The target is a nuclear transport factor 2 family protein from Pseudorhodoplanes sp.

Target sequence: MAEPVSRADVQAFYEALASRDPVRLAHCLADDVEWLMSGPVEIFSFCGYRRGKAAVVDYMARLVPSMFAVKRFEPEEIVIDGDKAAIINNIASVQKDTGRILTYQTAIFVVFSGGKVISLKGVADTFGMAEQLVGHLIDPYFCATVAAPKDVVTL

Starting nanobody, numbered sequentially: QVQLQESGGGLEQAGDSLRLSCAASGLPSSIYAAGWFRQAPGKEREFVAYINVSGSKIYYTNSVKGRFTISRDNAKNTVYLQMNSLKPEDTAVYYCARIFFPLNVHDPDEYDYWGQGTQVTVSS

Backbone model:
Amino acid sequence: MAEPVSRADVQAFYEALASRDPVRLAHCLADDVEWLMSGPVEIFSFCGYRRGKAAVVDYMARLVPSMFAVKRFEPEEIVIDGDKAAIINNIASVQKDTGRILTYQTAIFVVFSGGKVISLKGVADTFGMAEQLVGHLIDPYFCATVAAPKDVVTL
Amino acid sequence: QVQLQESGGGLEQAGDSLRLSCAASGLPSSIYAAGWFRQAPGKEREFVAYINVSGSKIYYTNSVKGRFTISRDNAKNTVYLQMNSLKPEDTAVYYCARIFFPLNVHDPDEYDYWGQGTQVTVSS
Repeated sequence: MAEPVSRADVQAFYEALASRDPVRLAHCLADDVEWLMSGPVEIFSFCGYRRGKAAVVDYMARLVPSMFAVKRFEPEEIVIDGDKAAIINNIASVQKDTGRILTYQTAIFVVFSGGKVISLKGVADTFGMAEQLVGHLIDPYFCATVAAPKDVVTL
Repeated sequence: QVQLQESGGGLEQAGDSLRLSCAASGLPSSIYAAGWFRQAPGKEREFVAYINVSGSKIYYTNSVKGRFTISRDNAKNTVYLQMNSLKPEDTAVYYCARIFFPLNVHDPDEYDYWGQGTQVTVSS
């Protein structure tokens, strides 16, 4: 019988994330946790699928902080139903290499079991994030012009 | 352990200004919104002001609008209440508080952490 997730469970998970402490974060995760952040993995190595507590801890407590100094991670909307929480987050961070400020929203769907996260699935405004990371607008005709076979036709 | 400590209270005359500060330790400022409440003798604790993490949402009780300003400095994990044009009706113990679930931000029962309070007294 799955117990409902409590406000306290969601809060503890967010405090663990904000701490960047790998031990605290590990305590909030199931051993077989599944973690998916949708996005272009070829552009953003922090997107994609990770399975298992160690992989998620390495990602969230080492990899992400090595690239970004998170300044705000505000849960704007939270809906709890049964063993699930759906959350919209407002995020501000500083890219460490460039000093650029990155502001964006994520929507995450989190499943808990016994007070531990067993699944997280998230989406973000990855196009807006990509423009902010590179520091300029991306040409809206990118797909049409980049797909042109310049390498093939240039002799 | 989380600690919230108010400072800056005191005795003022009507029309004066006063700035309250609330420093937090043991609390990640990146995920907690903040509020100020006050309690006059014989009355219930009442909502004064609220500010979310980014500062993009700010609410005041009607009796302080235009006179009080809430602000925050996340690098110092500190929340402020600038109180201008003080009135004798503002006399109360002022409490800072932090909240994670921003559903009913006017309801003191929704707040997770509280300071010990600082007395503000306004004489006519």

Every structure and binding outcome here comes from computation, and none from measurement.

## Trial 1: A34S/L103W

In the binder, Ala34 in CDR1 makes no lasting contact, and Leu103 in CDR3 only grazes target Arg7. True or false: A34S/L103W strengthens predicted binding.

Prediction: True, binding improves, and this becomes the working design. Trp103 rests against target Arg7 and Ile78 and hydrogen-bonds to the Ile78 backbone. Binder Ser34 stays out of contact, so the larger ring is the likelier cause, though neither swap is tested alone.

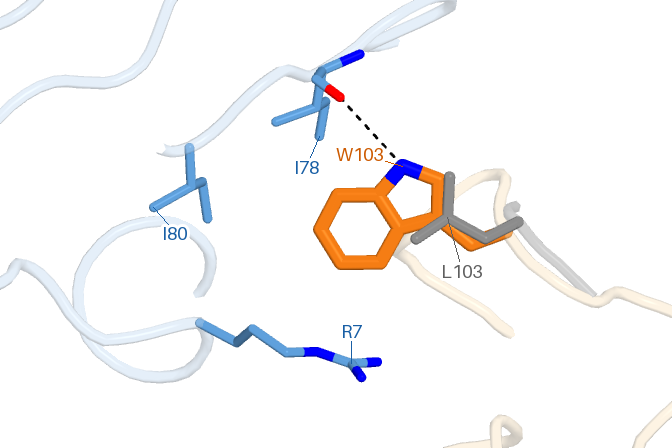
L103W beside target Arg7, Ile78 and Ile80, with the old side chain gray, the new one orange and target residues blue. Dashes in these pictures mark polar contacts in a single prediction; only those that persist from model to model count as bonds in the text.

## Trial 2: S30Y/F100V

Ser30 in CDR1 touches target Arg72 and shares a backbone hydrogen bond with Phe73. Phe100 in CDR3 lies against target Gln11, Tyr14 and Pro75. Is predicted binding increased, decreased or unchanged by S30Y/F100V?

Prediction: Decreased, so both swaps are dropped. Tyr30 adds contacts with target Ala18, Val70 and Lys71, while Val100 reaches only target Gln11 and Glu15. Lost packing may outweigh the gains, but the two effects cannot be separated.

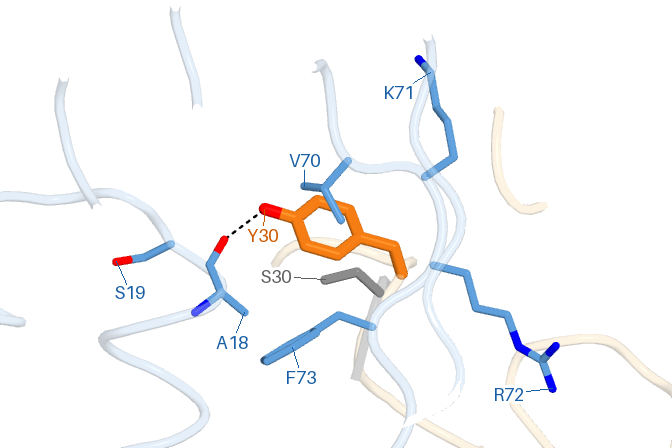
S30Y near target Ala18, Val70, Lys71, Arg72 and Phe73.

## Trial 3: F100R

Binder Phe100 still covers target Gln11, Tyr14 and Pro75. How does F100R change predicted affinity?

Prediction: It raises it, and the working design takes the swap. Arg100 forms a salt bridge with target Glu15, and the binder shifts. Its CDR1 loses contacts, but in CDR2, Ser54 gains a hydrogen bond to target Asn90, and Ser56 bonds to target Glu76 and Asn90. Binder Phe101 now covers the vacated patch. Both the charge pairing and the new fit probably help.

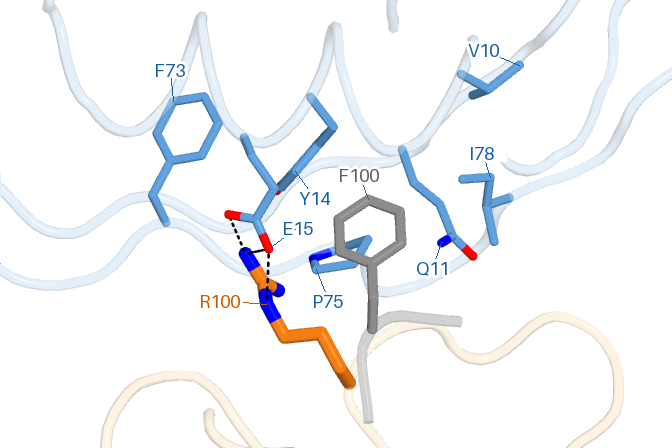
F100R among target Gln11, Tyr14, Glu15 and Pro75.

## Trial 4: R100F/F101V/P102A/W103L

Along CDR3, Arg100 pairs with target Glu15; Phe101 meets target Gln11, Tyr14, Glu15 and Pro75; and Pro102 touches target Pro75 and Ile78. Trp103 now spans target Arg7, Val10, Gln11 and Ile78 through Ile80. True or false: R100F/F101V/P102A/W103L would boost predicted affinity.

Prediction: False; affinity falls sharply, and the working design stands. The binder shifts, and Phe100 regains its old patch without the salt bridge. Val101 touches target Arg7, Pro75 and Ile78, but Ala102 and Leu103 in the binder hardly engage. Shrinking this much of the loop probably costs too much packing.

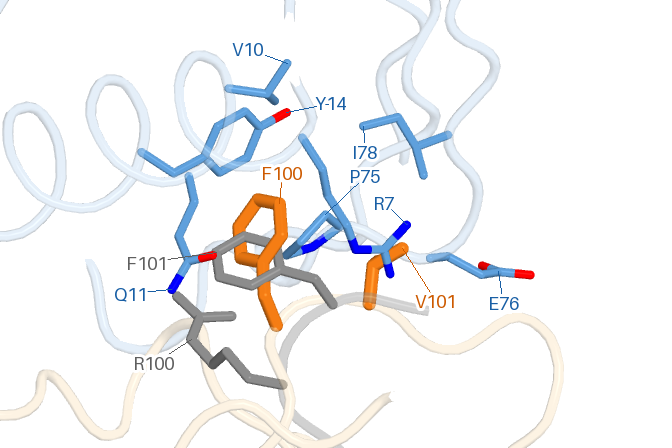
F101V and R100F near target Arg7, Gln11, Tyr14, Pro75 and Ile78.

## Trial 5: S54Q/W103E

Binder Ser54 hydrogen-bonds to target Glu74 and Asn90, while Trp103 bridges the target's helix and strand. True or false: S54Q/W103E strengthens predicted binding.

Prediction: False; binding gets much weaker, and the pair is discarded. No reliable placement emerges, so contacts cannot explain the loss. Glutamate plausibly suits a largely hydrophobic site poorly, though glutamine may also disturb CDR2.

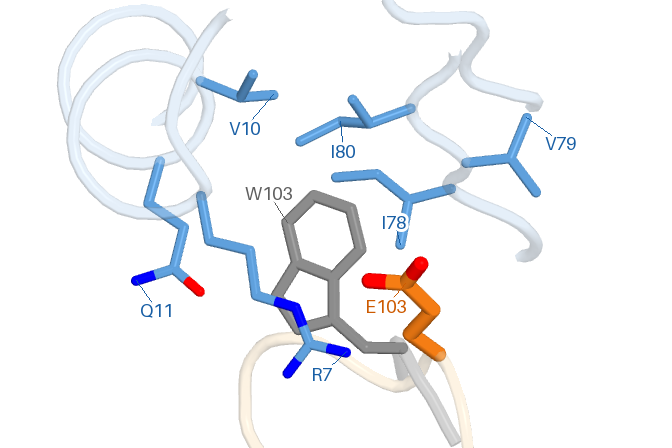
W103E overlaid on the earlier pose, near target Arg7, Val10, Gln11 and Ile78.

## Trial 6: S56Y/P102A

Binder Ser56 hydrogen-bonds to target Glu76 and Asn90, and Pro102 sits against target Pro75 and Ile78. Does S56Y/P102A leave predicted binding increased, decreased or unchanged?

Prediction: Greatly decreased, so neither swap stays. Tyr56 leans on target Asn90 without either hydrogen bond, and Ala102 loses its hold on the target. Either loss could be responsible.

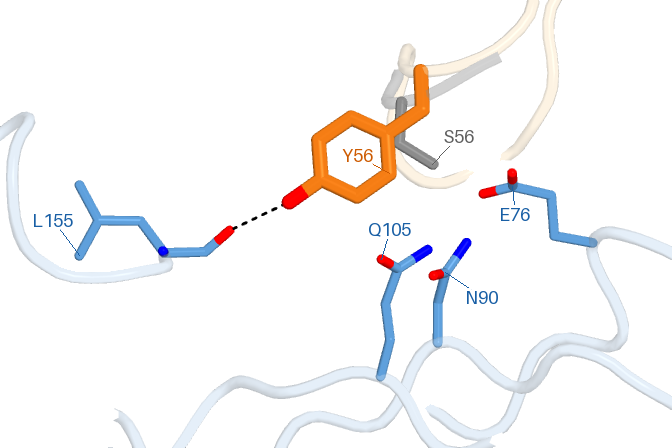
S56Y beside target Glu76 and Asn90.

## Trial 7: N52K

Asn52 in CDR2 nestles against target Glu74 and hydrogen-bonds to it. How does N52K change predicted affinity?

Prediction: It lowers it steeply, so Asn52 remains. Lys52 forms a salt bridge with target Glu76, but the binder moves, and its Val53 and Ser54 lose their backbone bonds to target Glu74. Despite its complementary charge, lysine seems too long to preserve that network.

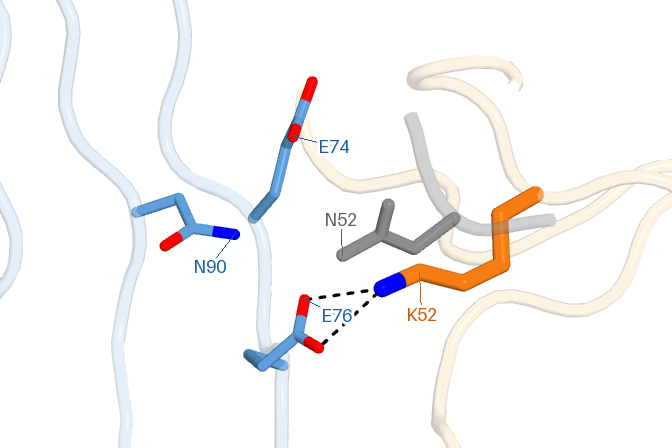
N52K with target Glu74, Glu76 and Asn90.

## Trial 8: Y59W/P102W

Tyr59 in CDR2 hydrogen-bonds to target Glu77, and binder Pro102 contacts target Pro75 and Ile78. True or false: Y59W/P102W would boost predicted affinity.

Prediction: False; affinity drops heavily, and the working design is retained. The binder's position becomes uncertain. A bulky ring may not fit where compact proline sits, although the other swap could contribute.

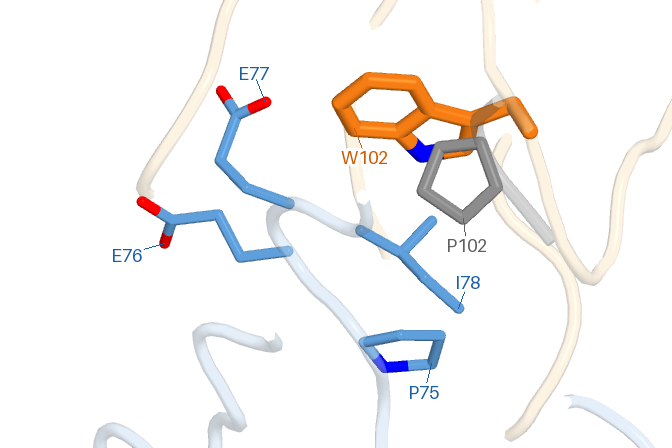
P102W superimposed on the earlier pose, beside target Pro75 through Ile78.

## Trial 9: N52A/S54K/K57R/F101V

Binder Asn52 and Ser54 both bond to target Glu74. Lys57 in CDR2 touches target Glu76 and forms a salt bridge with Glu77, while Phe101 covers the target's Tyr14 patch. True or false: N52A/S54K/K57R/F101V strengthens predicted binding.

Prediction: False; binding is far weaker, and all four swaps are dropped. No dependable complex is modelled. Removing short hydrogen-bonding side chains and an aromatic ring probably weakens both loops at once.

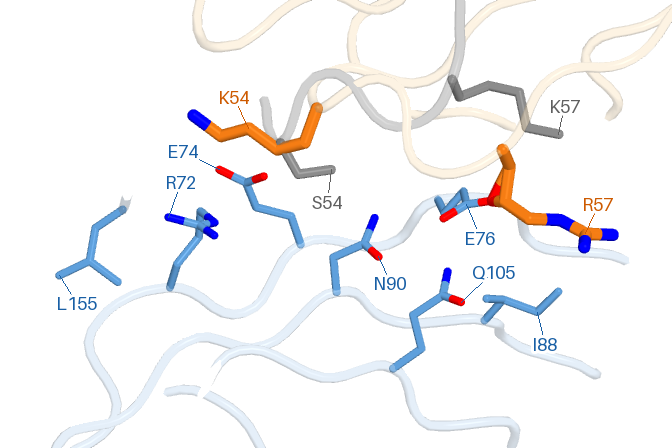
S54K and K57R near target Glu74, Glu76 and Asn90.

## Trial 10: F101L/W103F

Binder Phe101 contacts target Gln11, Tyr14, Glu15 and Pro75, and Trp103 supplements its broad packing with a hydrogen bond to target Gln11. Is predicted binding increased, decreased or unchanged by F101L/W103F?

Prediction: Sharply decreased, leaving the working design as it is. Leu101 touches target Gln11, Tyr14 and Ile78. Phe103 keeps only target Arg7, Ile78 and Ile80, and its ring cannot donate the hydrogen bond. Hydrophobicity alone appears insufficient.

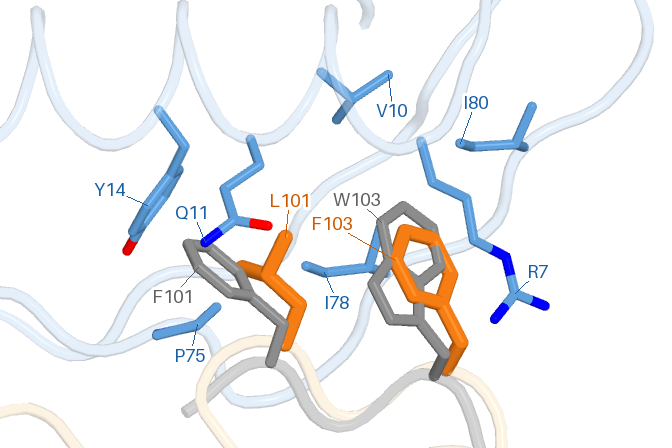
W103F and F101L among target Arg7, Gln11, Tyr14, Ile78 and Ile80.

## Trial 11: Y32F/V53I/Y59Q/F101W

Tyr32 in CDR1 now has no stable contact. Binder Val53 touches target Arg72 and Glu74, Tyr59 bonds to target Glu77, and Phe101 occupies the target's Tyr14 patch. How does Y32F/V53I/Y59Q/F101W change predicted affinity?

Prediction: It raises it, and all four swaps enter the working design. Binder Ile53 and Trp101 keep their predecessors' partners, while Phe32 and Gln59 do not steadily touch the target. Larger side chains may fill the same sites better, but the contacts alone do not explain the gain.

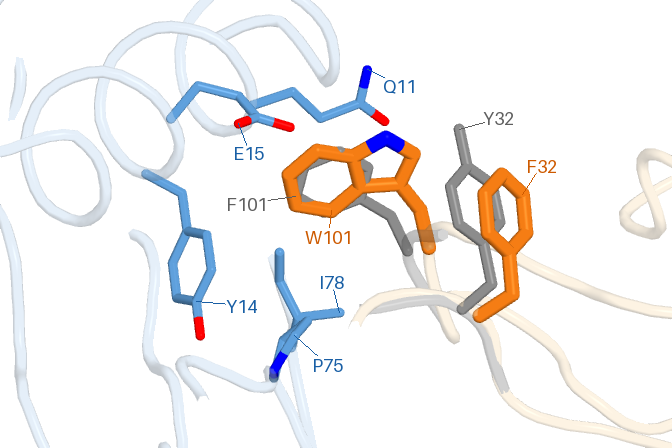
F101W and Y32F with target Gln11, Tyr14, Glu15 and Pro75.

## Trial 12: W103L

Binder Trp103 still lies against target Arg7, Val10, Gln11, Ile78, Val79 and Ile80. True or false: W103L would boost predicted affinity.

Prediction: False; affinity goes far down, so tryptophan stays. Leu103 retains only target Ile78. Binder Trp101 picks up target Val10 and Ile78 but releases Glu15. This single swap isolates position 103, where leucine seems too small to span helix and strand.

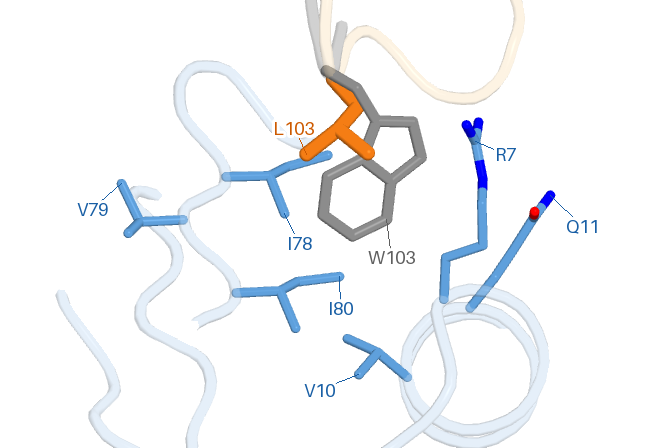
W103L beside target Arg7, Val10, Gln11 and Ile78 through Ile80.

## Trial 13: W103V

Valine offers a compact, branched alternative to binder Trp103, which reaches from target Val10 to Ile80. True or false: W103V strengthens predicted binding.

Prediction: False; binding weakens greatly, and the swap is discarded. Val103 likewise touches only target Ile78. Binder Trp101 also gains that contact, apparently too little to replace the lost ring and hydrogen bond.

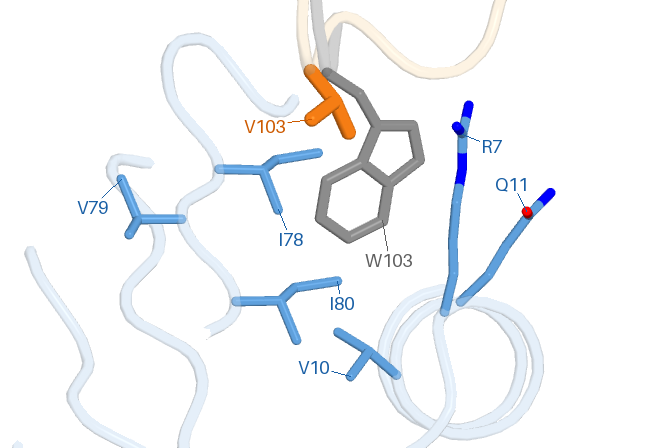
W103V near target Val10, Gln11, Ile78 and Ile80.

## Trial 14: I53T/P102T

Binder Ile53 rests on target Arg72 and Glu74, and Pro102 on target Pro75 and Ile78. Does I53T/P102T leave predicted binding increased, decreased or unchanged?

Prediction: Strongly decreased, so the working design holds. The variant cannot be placed with confidence. Threonine adds polarity at both packing sites and removes proline's backbone restraint, and either change might hurt.

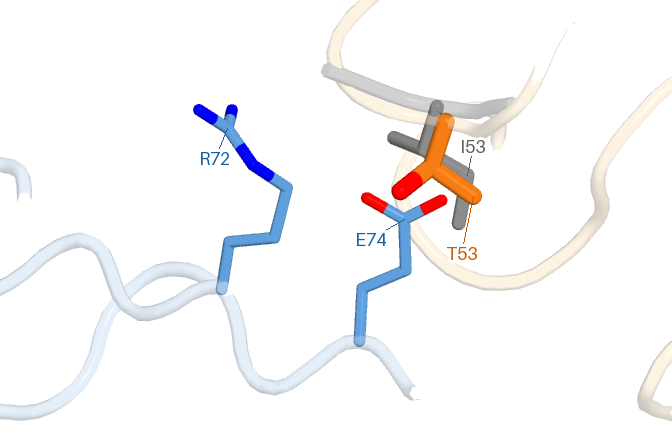
I53T overlaid on the earlier pose, beside target Arg72 and Glu74.

## Trial 15: W103S

Binder Trp103 packs broadly and hydrogen-bonds to target Gln11. Serine can also donate a hydrogen bond. How does W103S change predicted affinity?

Prediction: It lowers it drastically, and tryptophan is kept. There is no trustworthy pose to inspect, but serine is probably too short to replace either the bond or the packing.

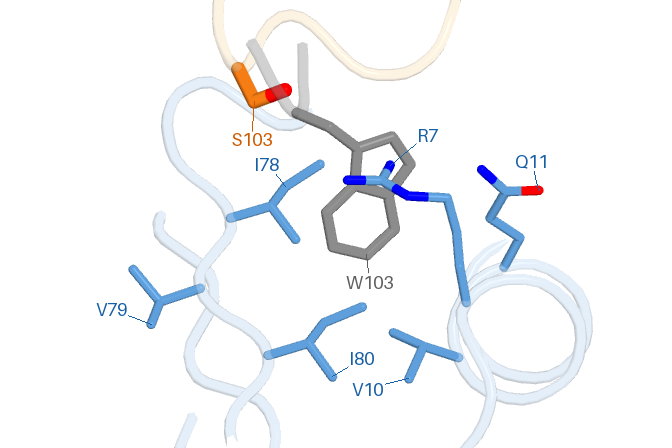
W103S with target Arg7, Val10, Gln11 and Ile78.

## Trial 16: I53L/S56L/R100N/P102S

In CDR2, Ile53 touches target Arg72 and Glu74, and Ser56 bonds to target Glu76 and Asn90. In CDR3, Arg100 pairs with target Glu15, and Pro102 meets target Pro75 and Ile78. True or false: I53L/S56L/R100N/P102S would boost predicted affinity.

Prediction: False; affinity plunges, and none of the swaps is kept. The binding geometry is unresolved. Losing a hydroxyl, a positive charge and a rigid proline together is a plausible cause.

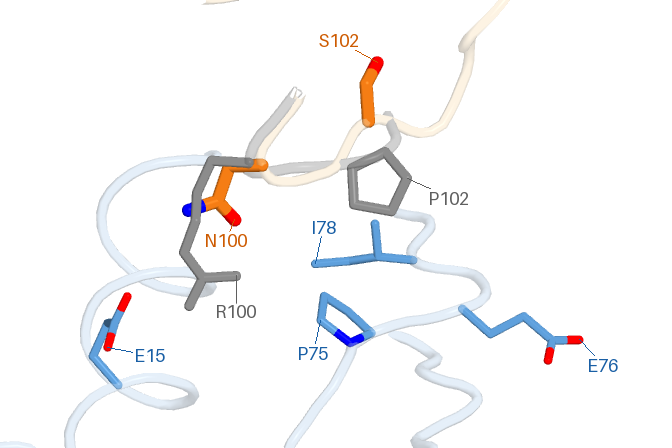
R100N and P102S superimposed on the earlier pose, near target Glu15, Pro75 and Ile78.

## What this target wants

The best design comes from trial 11 and is predicted to bind far better than the start. It carries Y32F/A34S/V53I/Y59Q/F100R/F101W/L103W.

Final sequence: QVQLQESGGGLEQAGDSLRLSCAASGLPSSIFASGWFRQAPGKEREFVAYINISGSKIQYTNSVKGRFTISRDNAKNTVYLQMNSLKPEDTAVYYCARIRWPWNVHDPDEYDYWGQGTQVTVSS

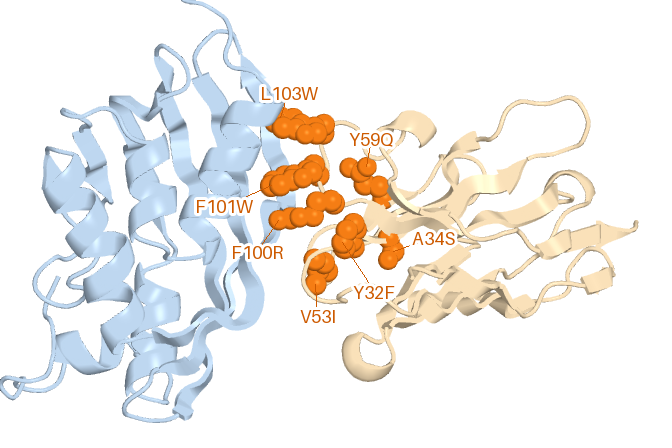
The final complex, with the target pale blue, the binder pale orange and side chains changed from the start as orange spheres.

The predictions favor a CDR3 that spans the target's helix and strand. The clearest evidence supports tryptophan at binder position 103, reaching from target Arg7 and Gln11 across to Ile80, and arginine at 100, paired with target Glu15. An aromatic ring at binder 101 and proline at 102 also appear favored, though they are tested only in combinations. Binder Glu110, never varied, pairs with target Arg7.

In CDR2, the predictions favor short polar side chains at 52, 54 and 56, bonding to target Glu74, Glu76 and Asn90. Alongside them, a branched hydrophobic residue at binder 53 rests on target Arg72, and Lys57 pairs with target Glu77. The predictions argue against shrinking binder Trp103 or replacing the short CDR2 residues with long or bulky ones, even when the new charge complements the target.